# Nanobody replacements on the helical face of a MarR-type protein

The nanobody covers a mostly helical surface of an HTH marR-type domain-containing protein from an unclassified Rhodococcus, where exposed hydrophobic side chains lie among charged ones. All structures and effects on binding described here come from a prediction model, not from laboratory measurement.

Target sequence: MTQYTVLLTLSDVPDMSGAQLARSCGVTQQSMAGVLNGLHRKRLIARQQSDTHGRVVLSNITSEGSLVLGRALIDVERVERTLAGSFTPEEHAAFCDFLVRTSAVFTGDALD

Starting nanobody sequence: QVQLVESGGGLVQAGDSLRLSCAASGRTFSVHVMGWFRQALGKEREFVAVILYSGGSTYYTDSVKGRFTISRDNAKNTVYLQMNSLKPEDTAVYYCARRGPFAPLGGFGPENYHYWGQGTQVTVSS

Numbering runs sequentially along each chain and follows no antibody scheme. At the start, CDR1 touches the target's Ser11, Asp12, Leu69 and Leu73, while CDR2 meets Leu73, Glu77 and Arg81. CDR3 reaches Thr5, Leu8, Asp12 and Glu80. Every replacement is in the nanobody, and each variant is compared with the reference, the best design up to that point.

## G100N

Gly100 in CDR3 has no steady contact with the target. Asparagine here is disfavored by the calculation, and the variant cannot be placed on the target with confidence. Glycine may allow a loop shape that matters in this design, but the contacts offer no explanation.

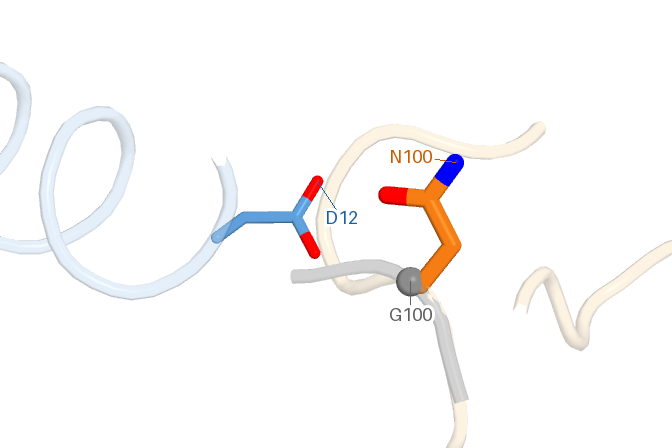
G100N overlaid on the reference pose, with the old residue gray, the new one orange and the target's Asp12 blue. Each close-up shows one of several predicted models, with close polar atoms joined by dashes; the discussion ignores those that don't recur across predictions.

## Y53W

Tyr53 in CDR2 lies against the target's Leu73 and Glu77. The tryptophan variant is superior by the score and becomes the reference. Trp53 keeps both contacts, reaches Val76 and forms a backbone hydrogen bond to Glu77. Elsewhere, the nanobody's Arg27 gains a hydrogen bond to the backbone of the target's Ile61. The larger ring probably covers the hydrophobic side of the helix more fully.

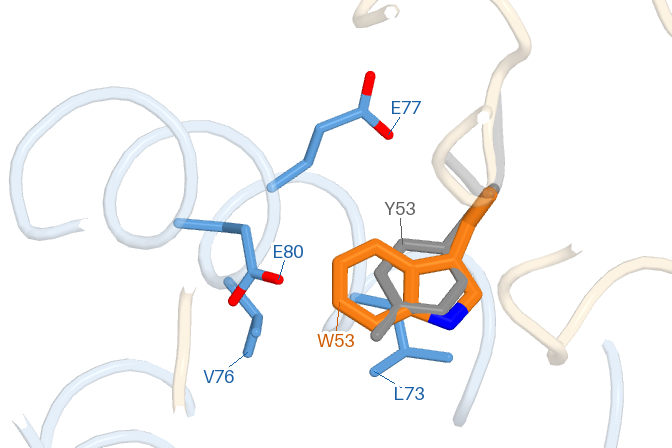
Y53W beside the target's Leu73, Val76, Glu77 and Glu80.

## L105M

Leu105 in CDR3 rests on the target's Glu80 and His92. The calculation strongly disfavors methionine, and no reliable complex emerges. A flexible chain with no charge to pair with Glu80 may hold this spot poorly, though that is conjecture.

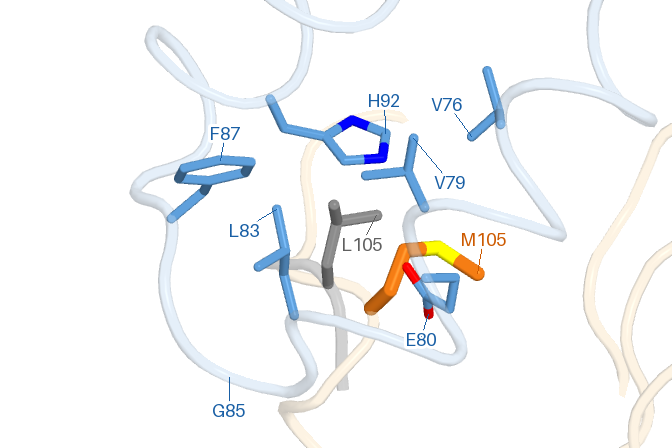
L105M overlaid on the reference pose, near target residues including Glu80 and His92.

## G56E

Gly56 in CDR2 only grazes the target's Glu77 and Arg81. Glutamate is favored by the calculation and is carried forward. Glu56 forms a salt bridge with Arg81, so the likely gain is a charge pair where there was no side chain before.

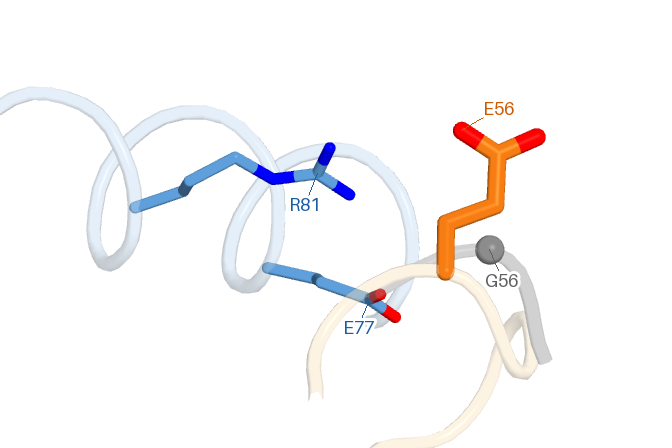
G56E with the target's Glu77 and Arg81.

## E56M

This variant puts methionine in place of Glu56, the new partner of the target's Arg81. It is far inferior by the score, and its position on the target is uncertain. Methionine has similar reach but no charge, which suggests that the carboxylate is what counts.

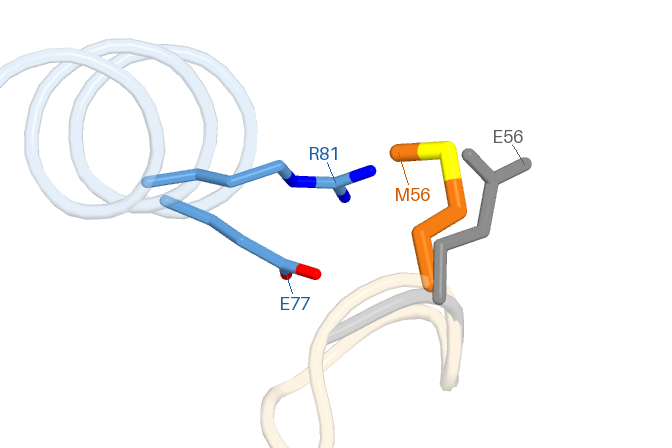
E56M overlaid on the reference pose, by the target's Glu77 and Arg81.

## S57Y

Ser57 in CDR2 sits against the target's Glu77 and hydrogen-bonds to it through both backbone and side chain. Tyrosine is heavily disfavored by the calculation. Tyr57 leans on Glu77 and Arg81, but both hydrogen bonds disappear, as does the salt bridge from neighboring Glu56 to Arg81. The ring seems too bulky for this close polar network.

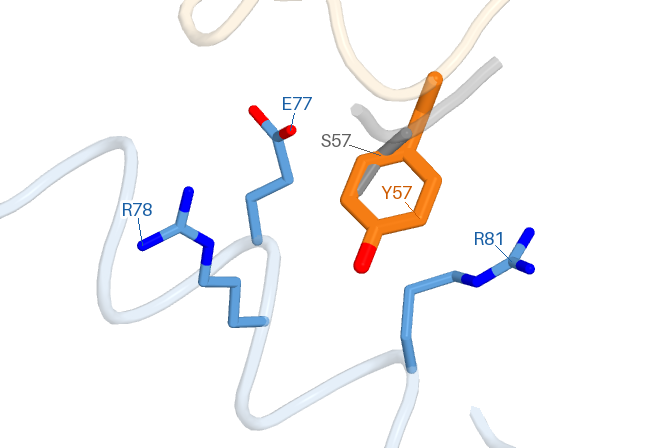
S57Y among the target's Glu77, Arg78 and Arg81.

## L52I

Leu52 in CDR2 touches the target's Glu77. Its isomer isoleucine proves much inferior by the score. Ile52 still touches Glu77, but Trp53 loses its backbone hydrogen bond to that residue and Ser57 no longer packs against it. Branching closer to the backbone probably nudges the loop out of alignment.

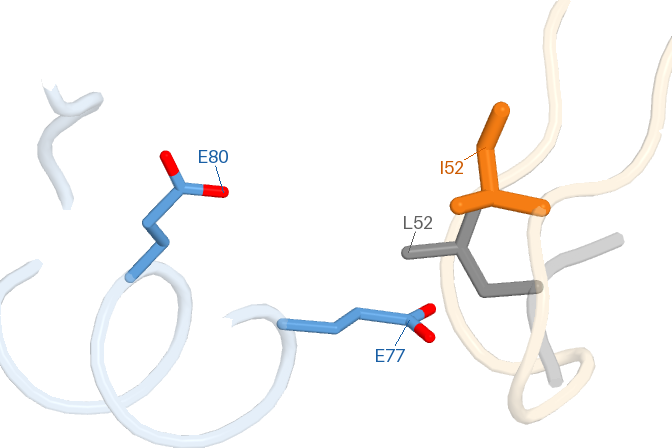
L52I near the target's Glu77 and Glu80.

## H32F

His32 in CDR1 contacts the target's Ser11 and hydrogen-bonds to its backbone. With phenylalanine, the variant is sharply disfavored by the calculation and has no dependable binding pose. A phenyl ring cannot make that hydrogen bond, a plausible reason for the loss.

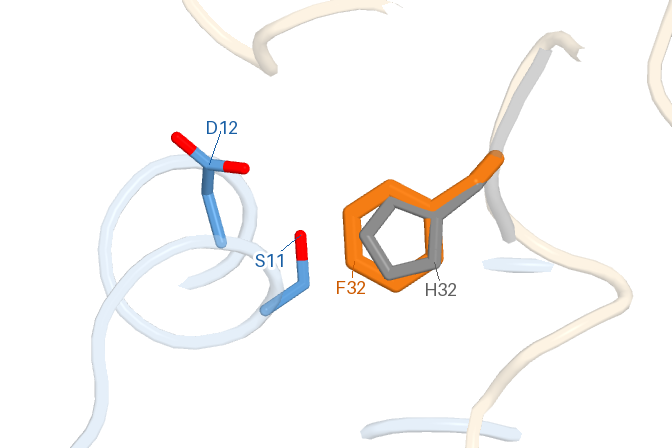
H32F overlaid on the reference pose, beside the target's Ser11 and Asp12.

## V31Y

Val31 in CDR1 nestles against the target's Leu69 and Leu73. By the score, tyrosine is inferior by a wide margin, and the model settles on no convincing complex. There is probably too little room against this helix for a large ring.

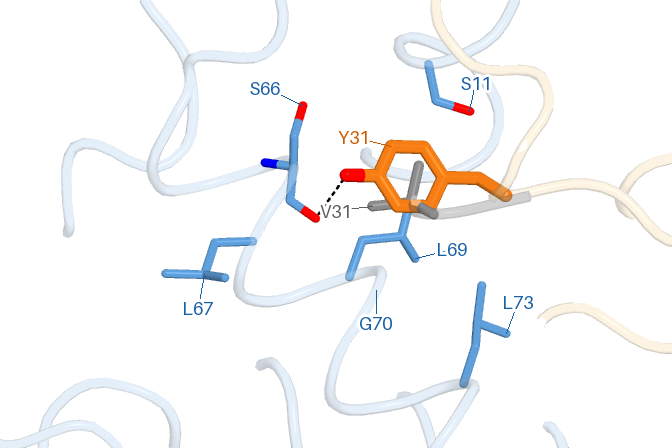
V31Y with the target's Ser11, Ser66, Leu67, Leu69, Gly70 and Leu73.

## R98Q

Arg98 in CDR3 forms a salt bridge with the target's Asp12 and a hydrogen bond to its backbone. The calculation favors glutamine, and this variant becomes the reference. Gln98 makes no steady contact with the target, so the contacts do not explain the gain. A modelled salt bridge is not always worth preserving.

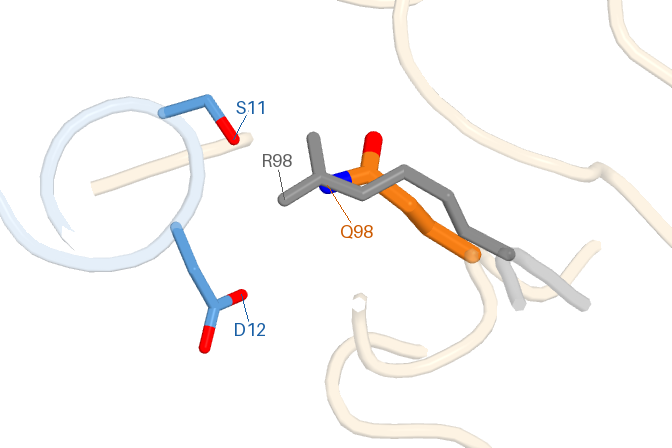
R98Q near the target's Ser11 and Asp12.

## S57T and L105R

In the current reference, Ser57 hydrogen-bonds to the target's Glu77 and Arg81, while Leu105 no longer has a steady contact. Replaced together by threonine and arginine, they give a variant that is superior by the score, and both replacements are kept.

Thr57 preserves the hydrogen bonds and adds packing against Glu77. Arg105 forms a salt bridge with the target's Glu80, and the nanobody's His114 comes to rest on Asp12. A snugger hydroxyl side chain and a new charge pair could each help, but neither replacement is tested alone.

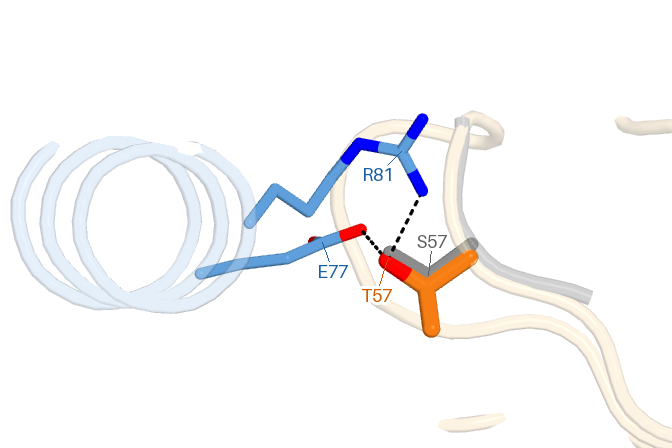
S57T with the target's Glu77 and Arg81.

## W53M

Trp53 covers the target's Leu73 and Glu77, and its backbone hydrogen-bonds to Glu77. Methionine is strongly disfavored by the calculation. Met53 retains only the Leu73 contact. Also lost are the Glu56 salt bridge to Arg81, the Thr57 backbone hydrogen bond to Glu77 and the packing of Val31 on the target's Ser66. A broad, rigid ring appears to seat the surrounding interface in a way that a slender chain cannot.

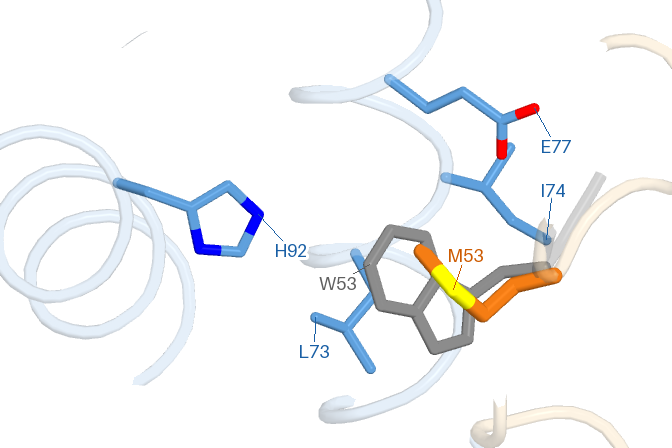
W53M with the target's Leu73, Ile74, Glu77 and His92.

## E56W

Glu56 now packs against and forms salt bridges with both Arg78 and Arg81 of the target, and its backbone hydrogen-bonds to Arg81. The tryptophan variant is far inferior by the score, with no trustworthy pose. Aromatic rings can stack on arginine, but here that seems a poor substitute for a negative charge.

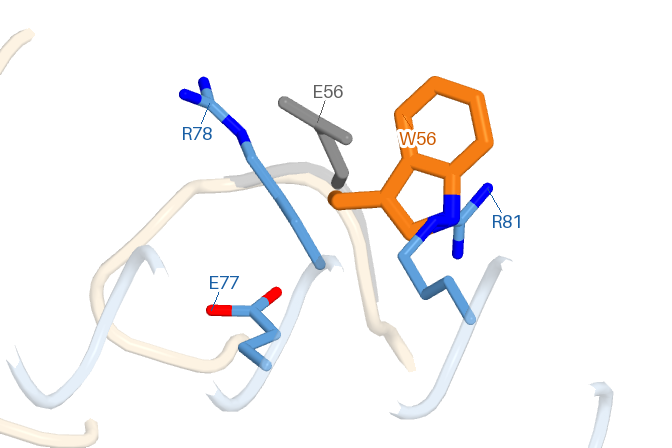
E56W overlaid on the reference pose, by the target's Glu77, Arg78 and Arg81.

## E56W and T57H

This variant replaces both Glu56, which pairs with the target's two arginines, and Thr57, which hydrogen-bonds to Glu77 and Arg81. The calculation disfavors it heavily and leaves its placement unresolved. E56W alone already causes a large loss, so all that can be said of histidine is that it provides no rescue.

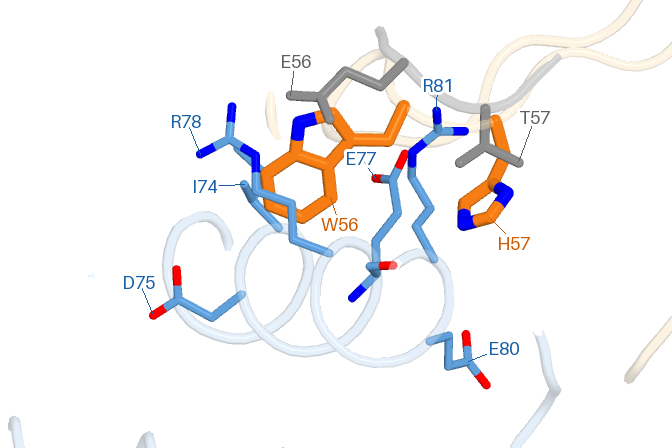
E56W and T57H overlaid on the reference pose, near target residues including Glu77, Arg78 and Arg81.

## L52H

Leu52, still against the target's Glu77, is replaced by histidine. The result is much inferior by the score and lacks a well-defined pose. Histidine could in principle hydrogen-bond to glutamate, but together with L52I this suggests that the loop depends on leucine's particular shape.

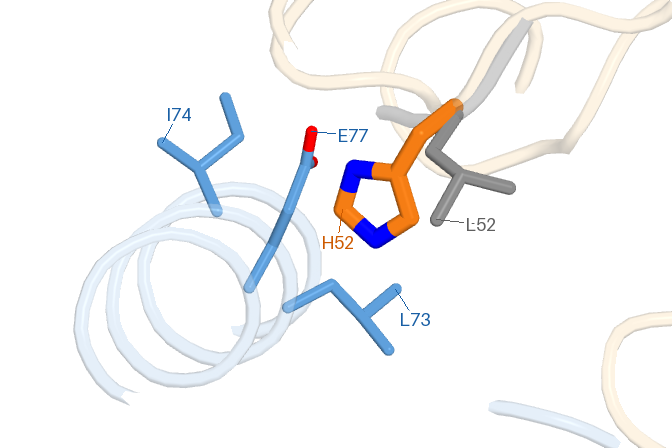
L52H overlaid on the reference pose, near the target's Leu73, Ile74 and Glu77.

## F102N

Phe102 in CDR3 lies on Thr5 and Leu8 in the target's first helix. Asparagine is disfavored by the calculation. Asn102 has no lasting contact, and the nanobody's His114 stops packing on Asp12. A short polar side chain presumably leaves this largely nonpolar patch uncovered.

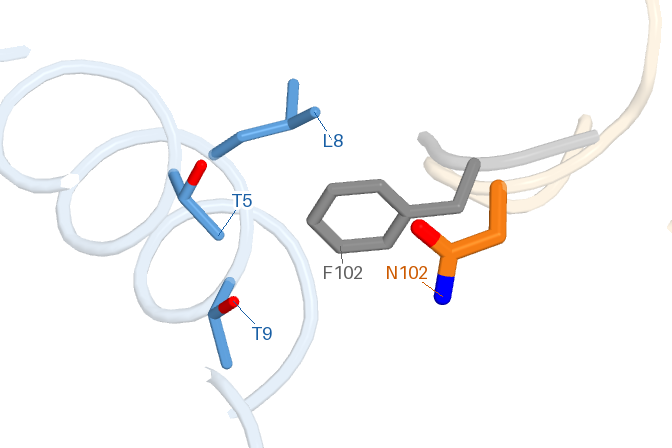
F102N by the target's Thr5, Leu8 and Thr9.

## G100N in the current reference

Gly100 still makes no steady target contact, and asparagine is tried again in this later design. The variant is about level with the reference by the score, and glycine stays. Asn100 has no steady contact either, but packing shifts elsewhere. The nanobody's His32, Phe102 and Arg105 gain contacts with the target's Asp12, Thr9 and His92, respectively, while Glu56 stops packing on Arg78 and His114 on Asp12. The earlier cost of this replacement thus seems to depend on the rest of the design.

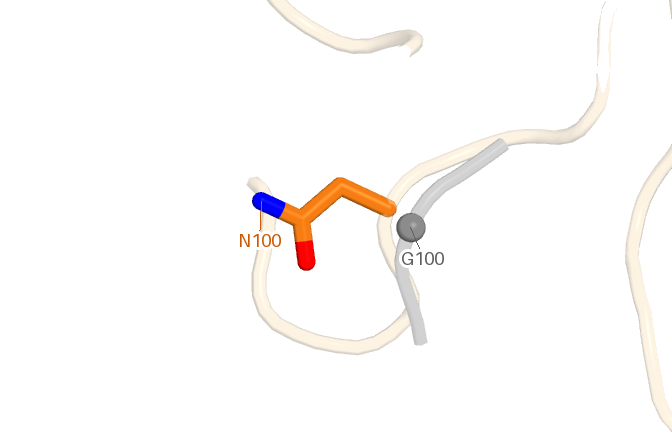
G100N, with no target residue close enough to be drawn.

## F102M

Phe102, on the target's Thr5 and Leu8, is next replaced by methionine. This variant is inferior by the score. Met102 merely brushes Thr5 and Thr9, and Glu56 loses its packing against the target's Arg78. Since both asparagine and methionine give up the Leu8 contact, the ring's shape probably matters as well as its hydrophobicity.

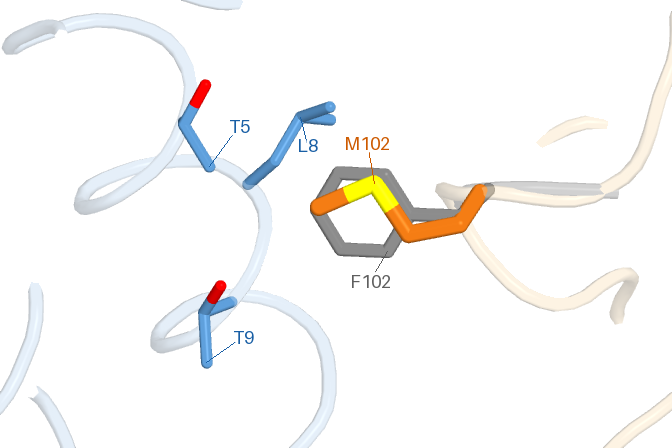
F102M by the target's Thr5, Leu8 and Thr9.

## T57K and P101Q

Thr57 hydrogen-bonds to the target's Glu77 and Arg81, and Pro101 in CDR3 sits on Leu8 and Asp12. The combination of lysine and glutamine is strongly disfavored by the calculation, and no credible complex is found. Lysine removes a hydroxyl and brings positive charge near Arg81, while glutamine removes proline's constraint on the loop. Either or both could be responsible.

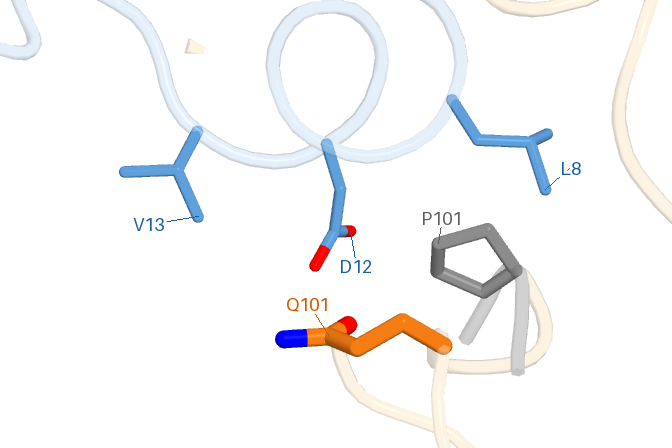
P101Q overlaid on the reference pose, near the target's Leu8, Asp12 and Val13.

## The resulting design and the target's preferences

The best design carries Y53W, G56E, S57T, R98Q and L105R. It is far superior to the starting nanobody by the score, and its interface is predicted with confidence.

Final nanobody sequence: QVQLVESGGGLVQAGDSLRLSCAASGRTFSVHVMGWFRQALGKEREFVAVILWSGETTYYTDSVKGRFTISRDNAKNTVYLQMNSLKPEDTAVYYCAQRGPFAPRGGFGPENYHYWGQGTQVTVSS

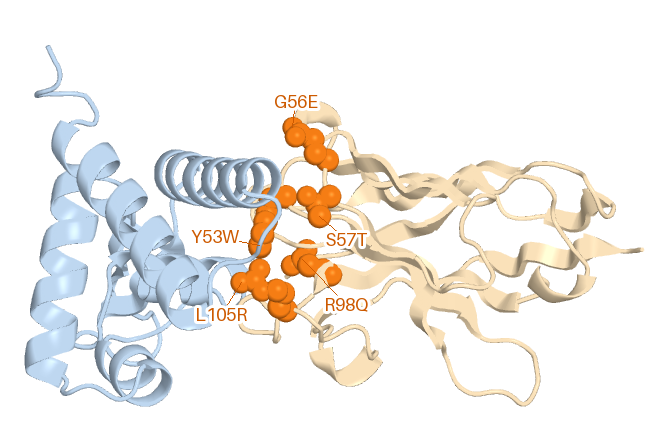
The whole final complex, with the target pale blue, the nanobody pale orange and the side chains that differ from the start as orange spheres.

The predictions favor a close fit of CDR2 around the target's Glu77. That means leucine at 52, tryptophan at 53 to cover Leu73, and a small hydroxyl side chain at 57. Ser54 also hydrogen-bonds to Glu77 but is never varied. At 56 they favor glutamate, facing the target's Arg78 and Arg81.

In CDR1, the predictions favor compact Val31 against the target's Leu69 and hydrogen-bonding His32 at Ser11. In CDR3, they favor the Phe102 ring on the target's Thr5 and Leu8, and glutamine over arginine at 98. Arg105 opposite the target's Glu80 is supported only in combination with Thr57, and Pro101 is never replaced alone.

The calculations argue against large rings at 31 or 57, uncharged replacements for Glu56, isoleucine or histidine at 52, phenylalanine at 32 and asparagine at 102. They also disfavor methionine in place of Trp53, Phe102 or the original Leu105. On this surface, predicted binding seems to depend on matching shape, charge and hydrogen bonds, and hydrophobicity alone is not enough.